The target is a phage tail collar domain-containing protein from bacteria, and the binder is an antibody Fv with a heavy and a light chain, each numbered sequentially from its first residue.

Target sequence: MEDELIGTVKLFAGNFTPRNYLECDGRLLPIREYQALFALLADTYGGDRQTTFALPKLDRIGQCRYIICVKGIFPSRD

Starting design: VH: EVQLVQSGPELKKPGASVKVSCKASGYNFTLSFLNWVRQAPGQGLEWMGWIITRFGTPTYADDFKGRFVFSLDTSVSTAYLQISSLKAEDTAVYYCERFLLFSNWGQGTLVTVSS VL: DIQVTQSPSSLSASVGDRVTITCITSTDVGKLLNWYQQKPGKVPKLLISGADSLQPGVPSRFSGSGSGTDFTLTISSLQPEDVATYYCLQMDRATDTFGQGTKVEIK

In silico complex, binder last:
């Protein structure tokens, strides 16, 4: 499986979270642990602007759930 | 490519103030975090705190709450460390460090405080 | 304050030797621990982030391991260019703390 861009959101049908992904359940993440993802999301989905930020909260579609890439290639504007 | 260029050495008397600059280039300044790290002569590294460049939000280690102030000027991609009421024990090299996937360090700024 | 105890404070080893440096934190920091190298007269350099993730361009003889409170930096075969002081940095959500450093020298 090739590395994906950090911040990519997918709909996933499995009953586990793949390596390098987290479910888009709106949880708060520590900025210190997820610095690259924070550089992309900032406080768009919540957080305290100091120690935490939130993932998107995206409801399931049937049994499928949204997952977001938290480790991979950092997207570039150029 | 990514560079952090710090201001030159400072010689100060106790009670004075100093402002160290850290000018960044080669990346989007607001997409990263800047740490400030102190190293007294012959001593180890001390983490002073960091600043989130997107928001200008500083966090200070306990020993650096008070006389130490981090700030930014995003228009010139520059971070600042200001130290007030300088004491002899503030004599050290002060580093800025940028982290986004990779770590880049400034060259260090020697601040010498002596009577 | 989280305390970080780094050991040994110094060591001397021959080229080719396996070198092990340890850090113990006073509280569980999960995998939030970095390792830095500072060669004499140079600025520090990040070697390993997140306890075990090797930074790009760092030789594969360097490795990190551990979680919780006990962490190890290993140099599998010491080289002359590895003469440096090594520091761990523990991280929690708000503040960080460096270990006191380990000086590594060649016999």
């Amino acid at each position: 499986m090739e590395d994906e861009l950090i911040g990519t959101v997918k709909l996933f049908a499995g009953n586990f979270t793949p390596r390098n992904y987290l479910e888009c359940d709106g949880r708060l993440l520590p900025i210190r642990e997820y610095q690259a993802l924070f550089a992309l999301l900032a406080d768009t989905y919540g957080g305290d602007r100091q120690t935490t930020f939130a993932l998107p909260k995206l409801d399931r579609i049937g049994q499928c759930r949204y997952i977001i890439c938290v480790k991979g290639i950092f997207p570039s504007r150029d | 490519e990514v560079q952090l260029v710090q201001s030159g050495p400072e010689l100060k008397k106790p009670g004075a103030s100093v402002k160290v600059s850290c000018k960044a280039s080669g990346y989007n300044f607001t997409l990263s975090f800047l740490n400030w790290v102190r190293q007294a002569p012959g001593q180890g590294l001390e983490w002073m705190g960091w600043i989130i460049t997107r928001f200008g939000t500083p966090t200070y280690a306990d020993d650096f709450k008070g006389r130490f102030v981090f700030s930014l000027d995003t228009s010139v991609s520059t971070a600042y460390l200001q130290i007030s009421s300088l004491k002899a024990e503030d004599t050290a090299v002060y580093y800025c460090e940028r982290f986004l996937l990779f770590s880049n360090w400034g060259q260090g700024t020697l601040v010498t405080v002596s009577s | 304050d989280i305390q970080v105890t780094q050991s040994p404070s110094s060591l001397s080893a021959s080229v080719g030797d396996r070198v092990t440096i340890t850090c113990i934190t006073s509280t569980d920091v999960g995998k939030l621990l970095n390792w830095y190298q500072q060669k004499p007269g140079k600025v520090p350099k990040l070697l390993i982030s997140g306890a075990d993730s090797l930074q790009p361009g760092v030789p594969s003889r360097f490795s990190g391991s551990g979680s919780g409170t006990d962490f190890t930096l290993t140099i599998s075969s010491l080289q002359p260019e590895d003469v440096a002081t090594y520091y761990c940095l523990q991280m929690d959500r708000a503040t960080d703390t460096f270990g006191q450093g380990t000086k590594v020298e060649i016999k």

Every structure and every outcome below is computed, and none of these effects has been measured at the bench.

## Design 1: heavy-chain W50E + R54Y + F55N

All three swaps fall in CDR-H2. In the starting design, heavy-chain W50 lies against target I31 and R32. Heavy-chain R54 uses its side chain to hydrogen-bond the backbone of target A39 and also rests on A42. Heavy-chain F55 covers target F38, D43 and R49.

W50E + R54Y + F55N, applied to this binder, is predicted to yield a much looser binder of the target. The baseline stays as it was. The model can't place this complex with confidence, so the new contacts can't be read. A likely factor is the loss of two large aromatic side chains, W50 and F55, in favor of a charged one and a small polar one.

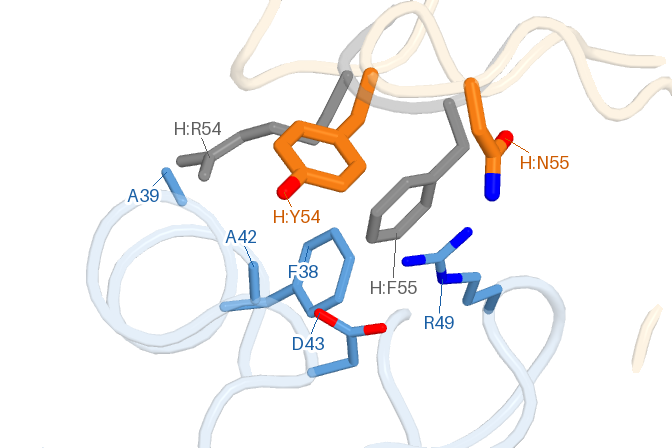
Heavy-chain F55N and R54Y laid onto the earlier design's pose, near target F38, A39, A42, D43 and R49, with old side chains gray, new ones orange and target residues blue. Here and below, any dashes link polar atoms that lie close in one sampled model; the description keeps to bonds found in a majority of the models.

## Design 2: heavy-chain R54W + T59I, light-chain L32F + D92Y

Heavy-chain R54 again gives up its hydrogen bond to the A39 backbone and its contact with A42. Heavy-chain T59 hydrogen-bonds target Q50. On the light chain, L32 sits against target E33, while D92 only grazes target R32.

Carrying R54W + T59I + L32F + D92Y, the binder is probably weaker than the baseline, which is kept. There is no trustworthy pose here either. One plausible cost is polar: neither tryptophan nor isoleucine can replace the hydrogen bonds of R54 and T59 like for like.

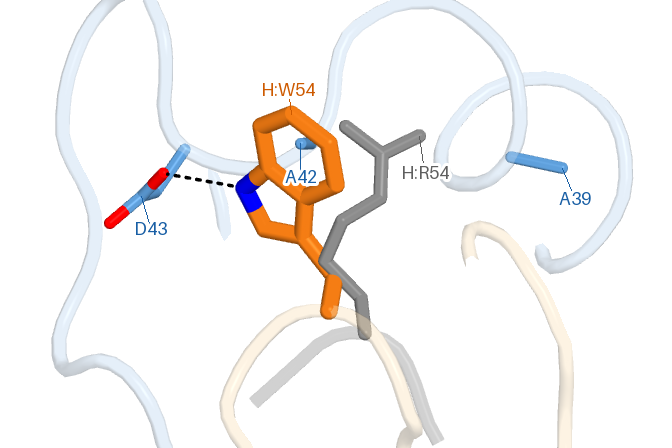
Heavy-chain R54W, near target A39, A42 and D43.

## Design 3: heavy-chain F99T, light-chain R93E

Heavy-chain F99, in CDR-H3, leans on target Q35. Light-chain R93, in CDR-L3, makes slight contact with target P30, R32 and T51.

Under F99T + R93E, predicted affinity for the target holds steady, and the baseline is unchanged. Heavy-chain T99 now has only a light touch on Q35, and light-chain E93 a light touch on R32. Heavy-chain T57 picks up a contact with target R49. Perhaps the ring of F99 was worth little against a polar glutamine, so a small polar residue can stand in for it.

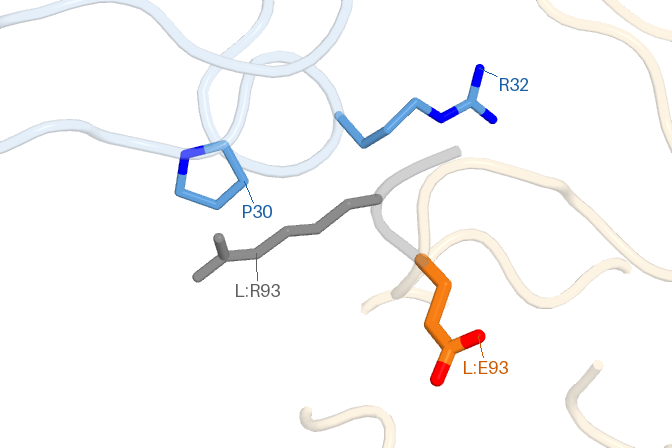
Light-chain R93E, near target P30 and R32.

## Design 4: light-chain M91Y + D92K + R93G

These three neighbors in CDR-L3 all have weak contacts to begin with: M91 and D92 brush target R32, and R93 brushes P30, R32 and T51.

M91Y + D92K + R93G, applied to this binder, is predicted to yield a tighter binder of the target, and it becomes the new baseline. Light-chain Y91 reaches target R32 and Q35, K92 comes near E33, and G93 stays near R32, all lightly. K92 does bring a charge opposite to that of E33, which may help, but contacts this slight don't fully explain the gain.

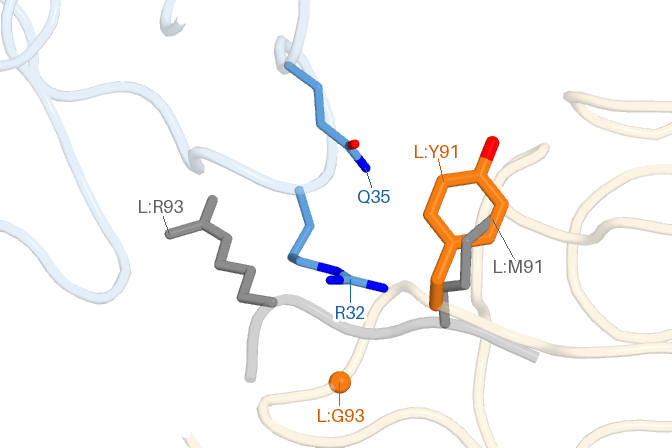
Light-chain R93G and M91Y, with the old binder laid onto the new pose, near target R32 and Q35.

## Design 5: heavy-chain L31I + F99T, light-chain Q55E + D96S

Heavy-chain L31 lightly touches target A39, and F99 leans on Q35. Light-chain Q55 has no lasting contact with the target. Light-chain D96 forms a salt bridge with target R32.

Carrying L31I + F99T + Q55E + D96S, the binder is probably stronger than the baseline, and all four swaps are carried forward. Light-chain S96 trades the salt bridge for a hydrogen bond to R32, and the backbones of light-chain Y91 and G93 each add another to the same arginine. Heavy-chain I31 and T99 keep light contacts with A39 and Q35, while light-chain E55 still touches nothing steadily. Several hydrogen bonds to R32 may make up for the lost salt bridge.

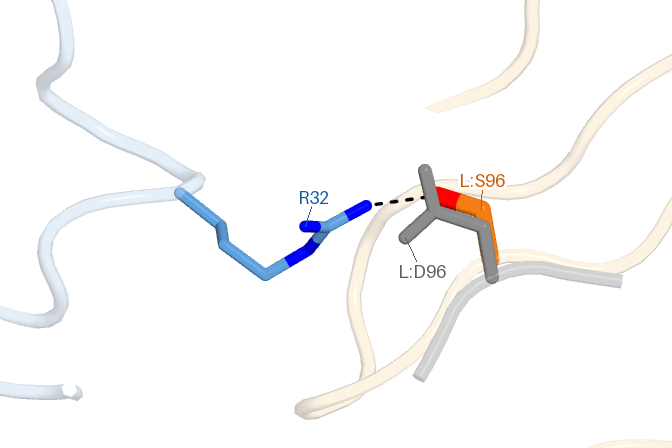
Light-chain D96S, near target R32.

## Design 6: heavy-chain F33H + F55Y, light-chain S96Y

Heavy-chain F33, in CDR-H1, nestles among target I31, Q35 and F38. Heavy-chain F55 covers F38, D43 and R49, and light-chain S96 hydrogen-bonds R32.

Under F33H + F55Y + S96Y, predicted affinity for the target goes down sharply, and the baseline holds. The complex has no reliable pose, so contacts can't explain the drop. Histidine is more polar than phenylalanine, which may suit the apolar surface of I31 and F38 poorly.

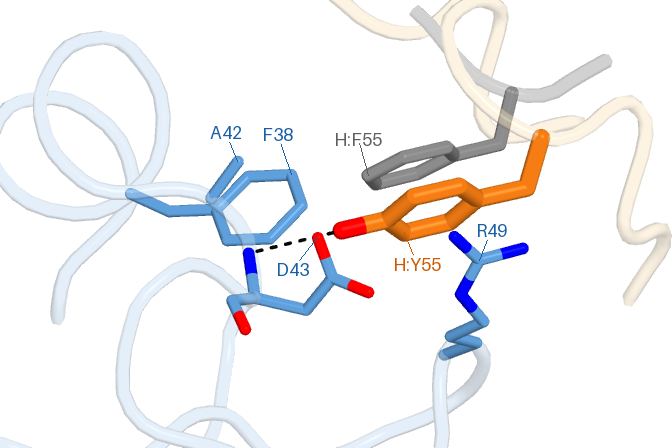
Heavy-chain F55Y, near target F38, A42, D43 and R49.

## Design 7: light-chain S53D + A94T + T95V

Light-chain S53, in CDR-L2, has no steady contact with the target. In CDR-L3, A94 and T95 each lightly touch target R32.

S53D + A94T + T95V, applied to this binder, is predicted to yield a binder equivalent to the baseline, which stays in place. Light-chain D53 still finds no steady partner, T94 grazes R32 and T51, and V95 grazes R32. Heavy-chain W47, a framework residue, gains a contact with R32. The three replaced side chains were contributing little, so there was probably little to lose.

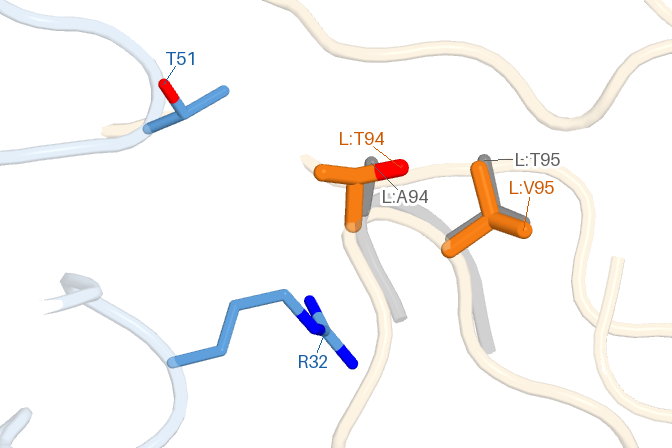
Light-chain A94T and T95V, near target R32 and T51.

## Design 8: heavy-chain I31L, light-chain A94T + T95V

The two light-chain swaps return, this time with heavy-chain I31, which lightly touches target A39. Light-chain A94 and T95 again start with slight contacts to R32.

Carrying I31L + A94T + T95V, the binder is probably no different from the baseline, and nothing is carried forward. Heavy-chain L31 keeps the light touch on A39, light-chain T94 brushes R32 and T51, and V95 brushes R32. Leucine and isoleucine are equally greasy and alike in size, which fits the lack of change.

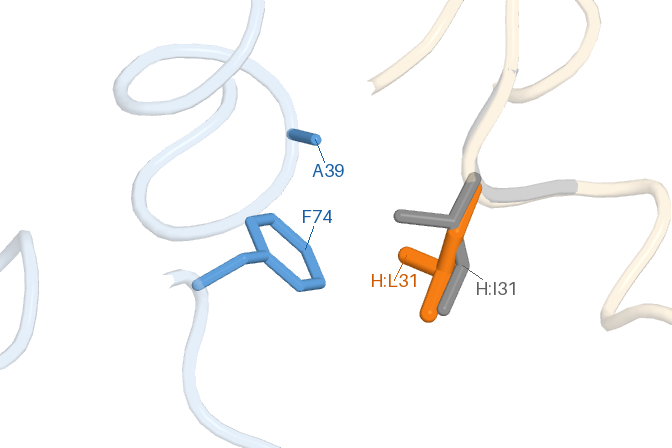
Heavy-chain I31L, near target A39 and F74.

## Design 9: heavy-chain R54I, light-chain S96E

In this baseline's model, heavy-chain R54 rests on target A42, and light-chain S96 hydrogen-bonds R32.

Under R54I + S96E, predicted affinity for the target goes down, so the baseline remains. Heavy-chain I54 shifts to target F38. Light-chain E96 gains a salt bridge with R32, and heavy-chain T99 a hydrogen bond to Q35, but the backbone hydrogen bond from light-chain Y91 to R32 disappears. A salt bridge to R32 evidently isn't enough to rescue this pair of swaps; the loss of arginine's polar reach at position 54 may be part of the cost.

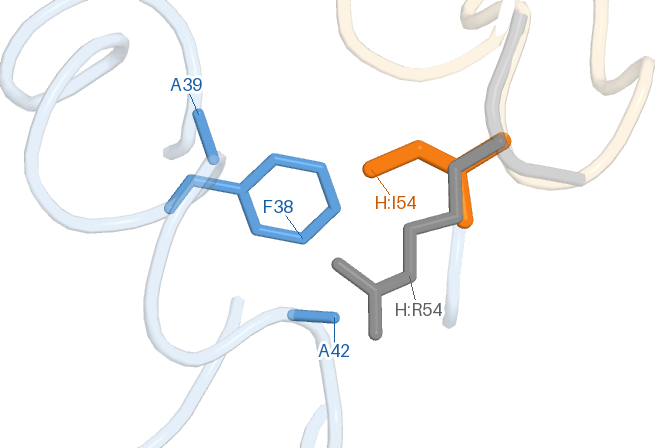
Heavy-chain R54I, near target F38, A39 and A42.

## Design 10: heavy-chain L101I, light-chain Y91R + T95R

Heavy-chain L101, in CDR-H3, sits on target F74. The backbone of light-chain Y91 hydrogen-bonds target R32, and T95 touches R32 lightly.

L101I + Y91R + T95R, applied to this binder, is predicted to yield a looser binder of the target, and the baseline is retained. Heavy-chain I101 still covers F74. Light-chain R91 loses the backbone hydrogen bond and only skims R32 and Q35, while R95 only skims R32. The probable trouble is like charges: two new arginines crowd an arginine on the target.

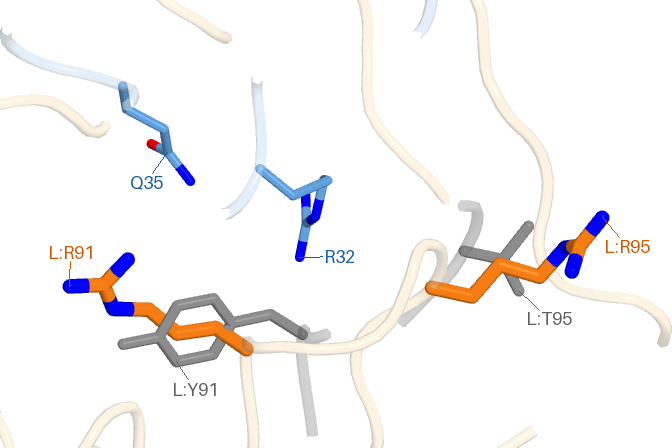
Light-chain Y91R and T95R, near target R32 and Q35.

## Design 11: heavy-chain L100Y + L101Y, light-chain Y91P

Heavy-chain L100 lies against target Q35 and A39, and L101 against F74. Light-chain Y91 offers its backbone hydrogen bond to R32.

Carrying L100Y + L101Y + Y91P, the binder is probably weaker than the baseline, which stands. Yet the modelled contacts look richer. Heavy-chain Y100 meets A39 and F74, and Y101 meets I6, A36 and F74 while its side chain hydrogen-bonds the backbones of G72 and F74. Light-chain P91 even keeps the backbone hydrogen bond to R32. The contacts don't explain this result.

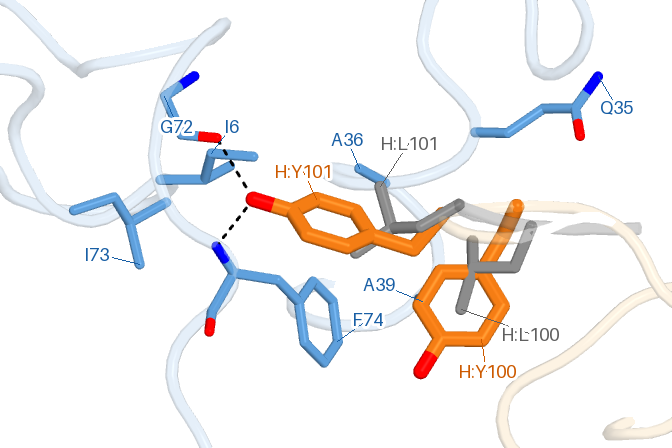
Heavy-chain L100Y and L101Y, near target I6, Q35, A36, A39, G72, I73 and F74.

## Design 12: light-chain K31D + A94T

Light-chain K31, in CDR-L1, has no steady contact with the target, and A94 only grazes R32.

Under K31D + A94T, predicted affinity for the target goes up, and this design becomes the new baseline. Light-chain D31 still touches nothing steadily, while T94 now settles against target T51. Threonine's extra size over alanine may allow that contact. But A94T gave no gain in two earlier designs alongside T95V, so the credit can't be assigned to it alone.

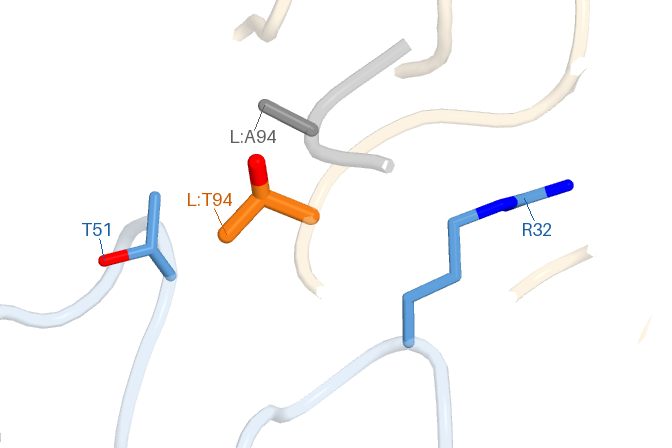
Light-chain A94T, near target R32 and T51.

## Design 13: heavy-chain N28M + F33I, light-chain Y91L

Heavy-chain N28 brushes target R77, and F33 keeps its place among I31, Q35 and F38. Light-chain Y91 lightly touches R32 and E33.

N28M + F33I + Y91L, applied to this binder, is predicted to yield a looser binder of the target, and the baseline is kept. Heavy-chain I33 contacts R32 and Q35 but no longer I31 or F38, and M28 loses its light contact. Heavy-chain W50 exchanges Q35 for T51, and T57 no longer rests on R49. The backbones of light-chain L91 and T95 do gain hydrogen bonds to R32. Isoleucine, smaller and without a ring, probably fills the space of F33 poorly.

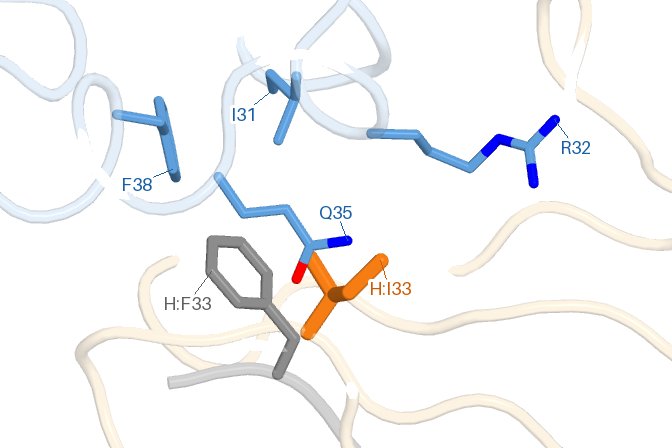
Heavy-chain F33I, near target I31, R32, Q35 and F38.

## Design 14: heavy-chain F33L + F55D + L101F

Heavy-chain F33 contacts target I31, Q35 and F38; F55 contacts F38, A42 and R49; and L101 covers F74.

Carrying F33L + F55D + L101F, the binder is probably far weaker than the baseline, which doesn't change. No dependable pose emerges, so the new contacts are unknown. F55D, which puts a charge where an aromatic ring had met target F38, is a reasonable suspect, though not an isolated one.

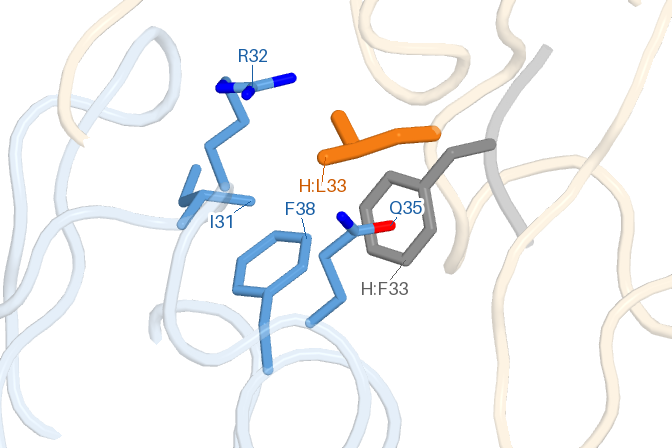
Heavy-chain F33L, near target I31, R32, Q35 and F38.

## Design 15: heavy-chain F33S + L101V, light-chain G93P

Heavy-chain F33 and L101 start with the same contacts as before. The backbone of light-chain G93 hydrogen-bonds target E33.

Under F33S + L101V + G93P, predicted affinity for the target drops a long way, and the baseline survives. Heavy-chain S33 has no steady contact left, though V101 still covers F74. Light-chain P93 loses the hydrogen bond to E33 and just brushes R32. Heavy-chain R54 also loses its hydrogen bond to the A39 backbone, and T57 its contact with R49. Serine is likely too small and too polar to replace F33.

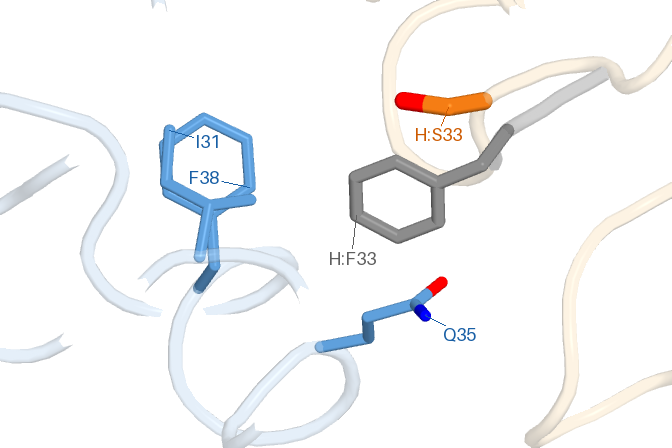
Heavy-chain F33S, near target I31, Q35 and F38.

## Design 16: heavy-chain F33W + F55M, light-chain L32S

Heavy-chain F33 and F55 hold the contacts described for design 14, and light-chain L32 rests on target E33.

F33W + F55M + L32S, applied to this binder, is predicted to yield a far looser binder of the target, so the baseline carries on. Heavy-chain W33 touches Q35, F38 and A39 but not I31. Heavy-chain M55 barely reaches R49, and light-chain S32 barely reaches E33, though light-chain Y91 gains R32. Heavy-chain W50 loses Q35, and the side chains of R54 and T57 lose their hydrogen bonds to the backbones of A39 and R49. Tryptophan may simply be too big here, pushing its neighbors out of place.

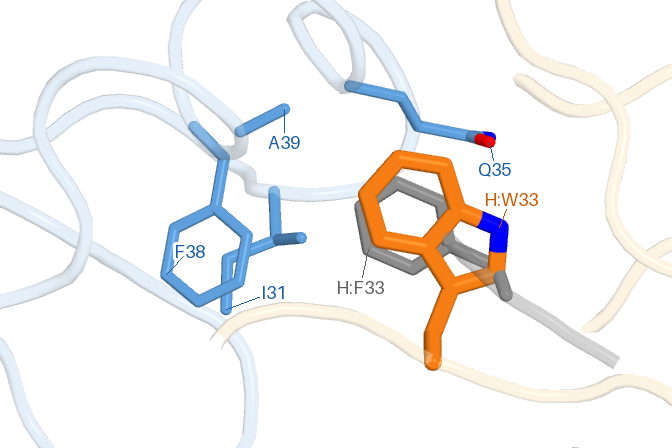
Heavy-chain F33W, near target I31, Q35, F38 and A39.

## Design 17: heavy-chain I31L + S32A, light-chain S53D

Heavy-chain I31 lightly touches target A39. Neither heavy-chain S32 nor light-chain S53 has a steady contact.

Carrying I31L + S32A + S53D, the binder is probably stronger than the baseline, and it takes over that role. Heavy-chain L31 keeps its light touch, and A32 still has no steady contact. Light-chain D53 now forms a salt bridge with target K71, a natural pairing of opposite charges. It found no such partner in design 7, where affinity was predicted to hold level, so the swap may depend on its surroundings.

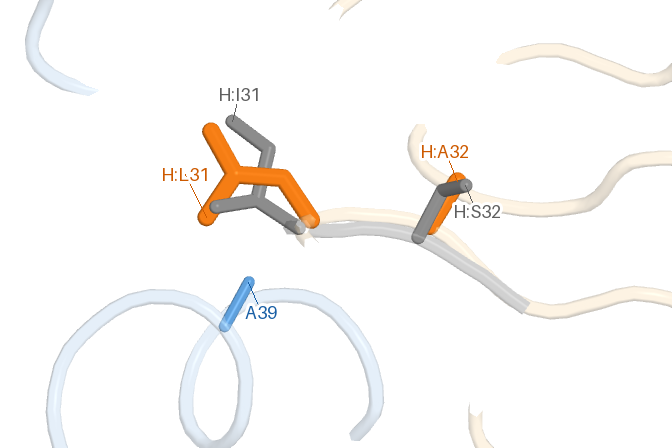
Heavy-chain I31L and S32A, near target A39.

## The best design

Design 17 is the overall best, and is predicted to bind far more tightly than the starting design. Heavy-chain position 31 is back to its original leucine.

Final design: VH: EVQLVQSGPELKKPGASVKVSCKASGYNFTLAFLNWVRQAPGQGLEWMGWIITRFGTPTYADDFKGRFVFSLDTSVSTAYLQISSLKAEDTAVYYCERTLLFSNWGQGTLVTVSS VL: DIQVTQSPSSLSASVGDRVTITCITSTDVGDLLNWYQQKPGKVPKLLISGADDLEPGVPSRFSGSGSGTDFTLTISSLQPEDVATYYCLQYKGTTSTFGQGTKVEIK

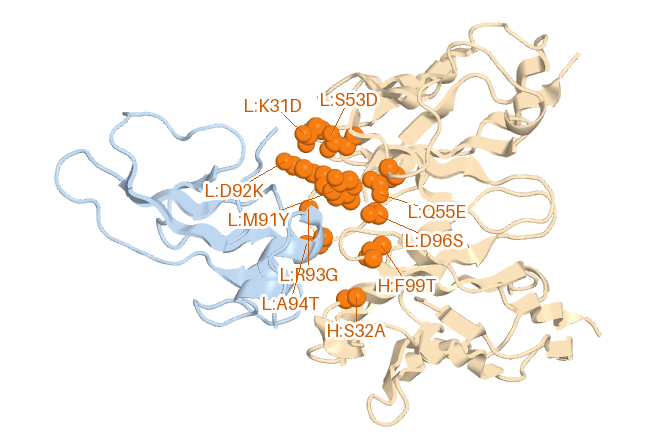
The whole final complex, with the target pale blue, the binder pale orange, and the side chains that differ from the start shown as orange spheres.

## What this target wants from a binder

The predictions favor a heavy chain that keeps its aromatic anchors. Position 33 wants phenylalanine, set among target I31, Q35 and F38: histidine, isoleucine, leucine, serine and tryptophan all appear in weaker designs. Position 55 also favors phenylalanine, over target F38 and R49, since asparagine, tyrosine, aspartate and methionine all came with losses. W50 is worth keeping too, though only glutamate was tried there. Every one of these swaps had company, so the pattern is stronger than any single case.

Heavy-chain position 54 seems to want arginine, whose side chain can hydrogen-bond the A39 backbone; tyrosine, tryptophan and isoleucine all sat in losing designs. Leucines at 100 and 101 suit the greasy patch around F74, and extra contacts from tyrosines there brought no predicted benefit. Position 99 accepts a small polar threonine.

On the light chain, the predictions favor modest polar groups around target R32 and E33: serine at 96, glycine at 93 and tyrosine at 91. Glutamate or tyrosine at 96 and proline at 93 appear only in weaker designs, as do arginine, proline and leucine at 91. Aspartate at 53 is promising when it can reach K71.

What to avoid is shrinking or charging the aromatic anchors, oversizing position 33, and adding positive charge beside R32.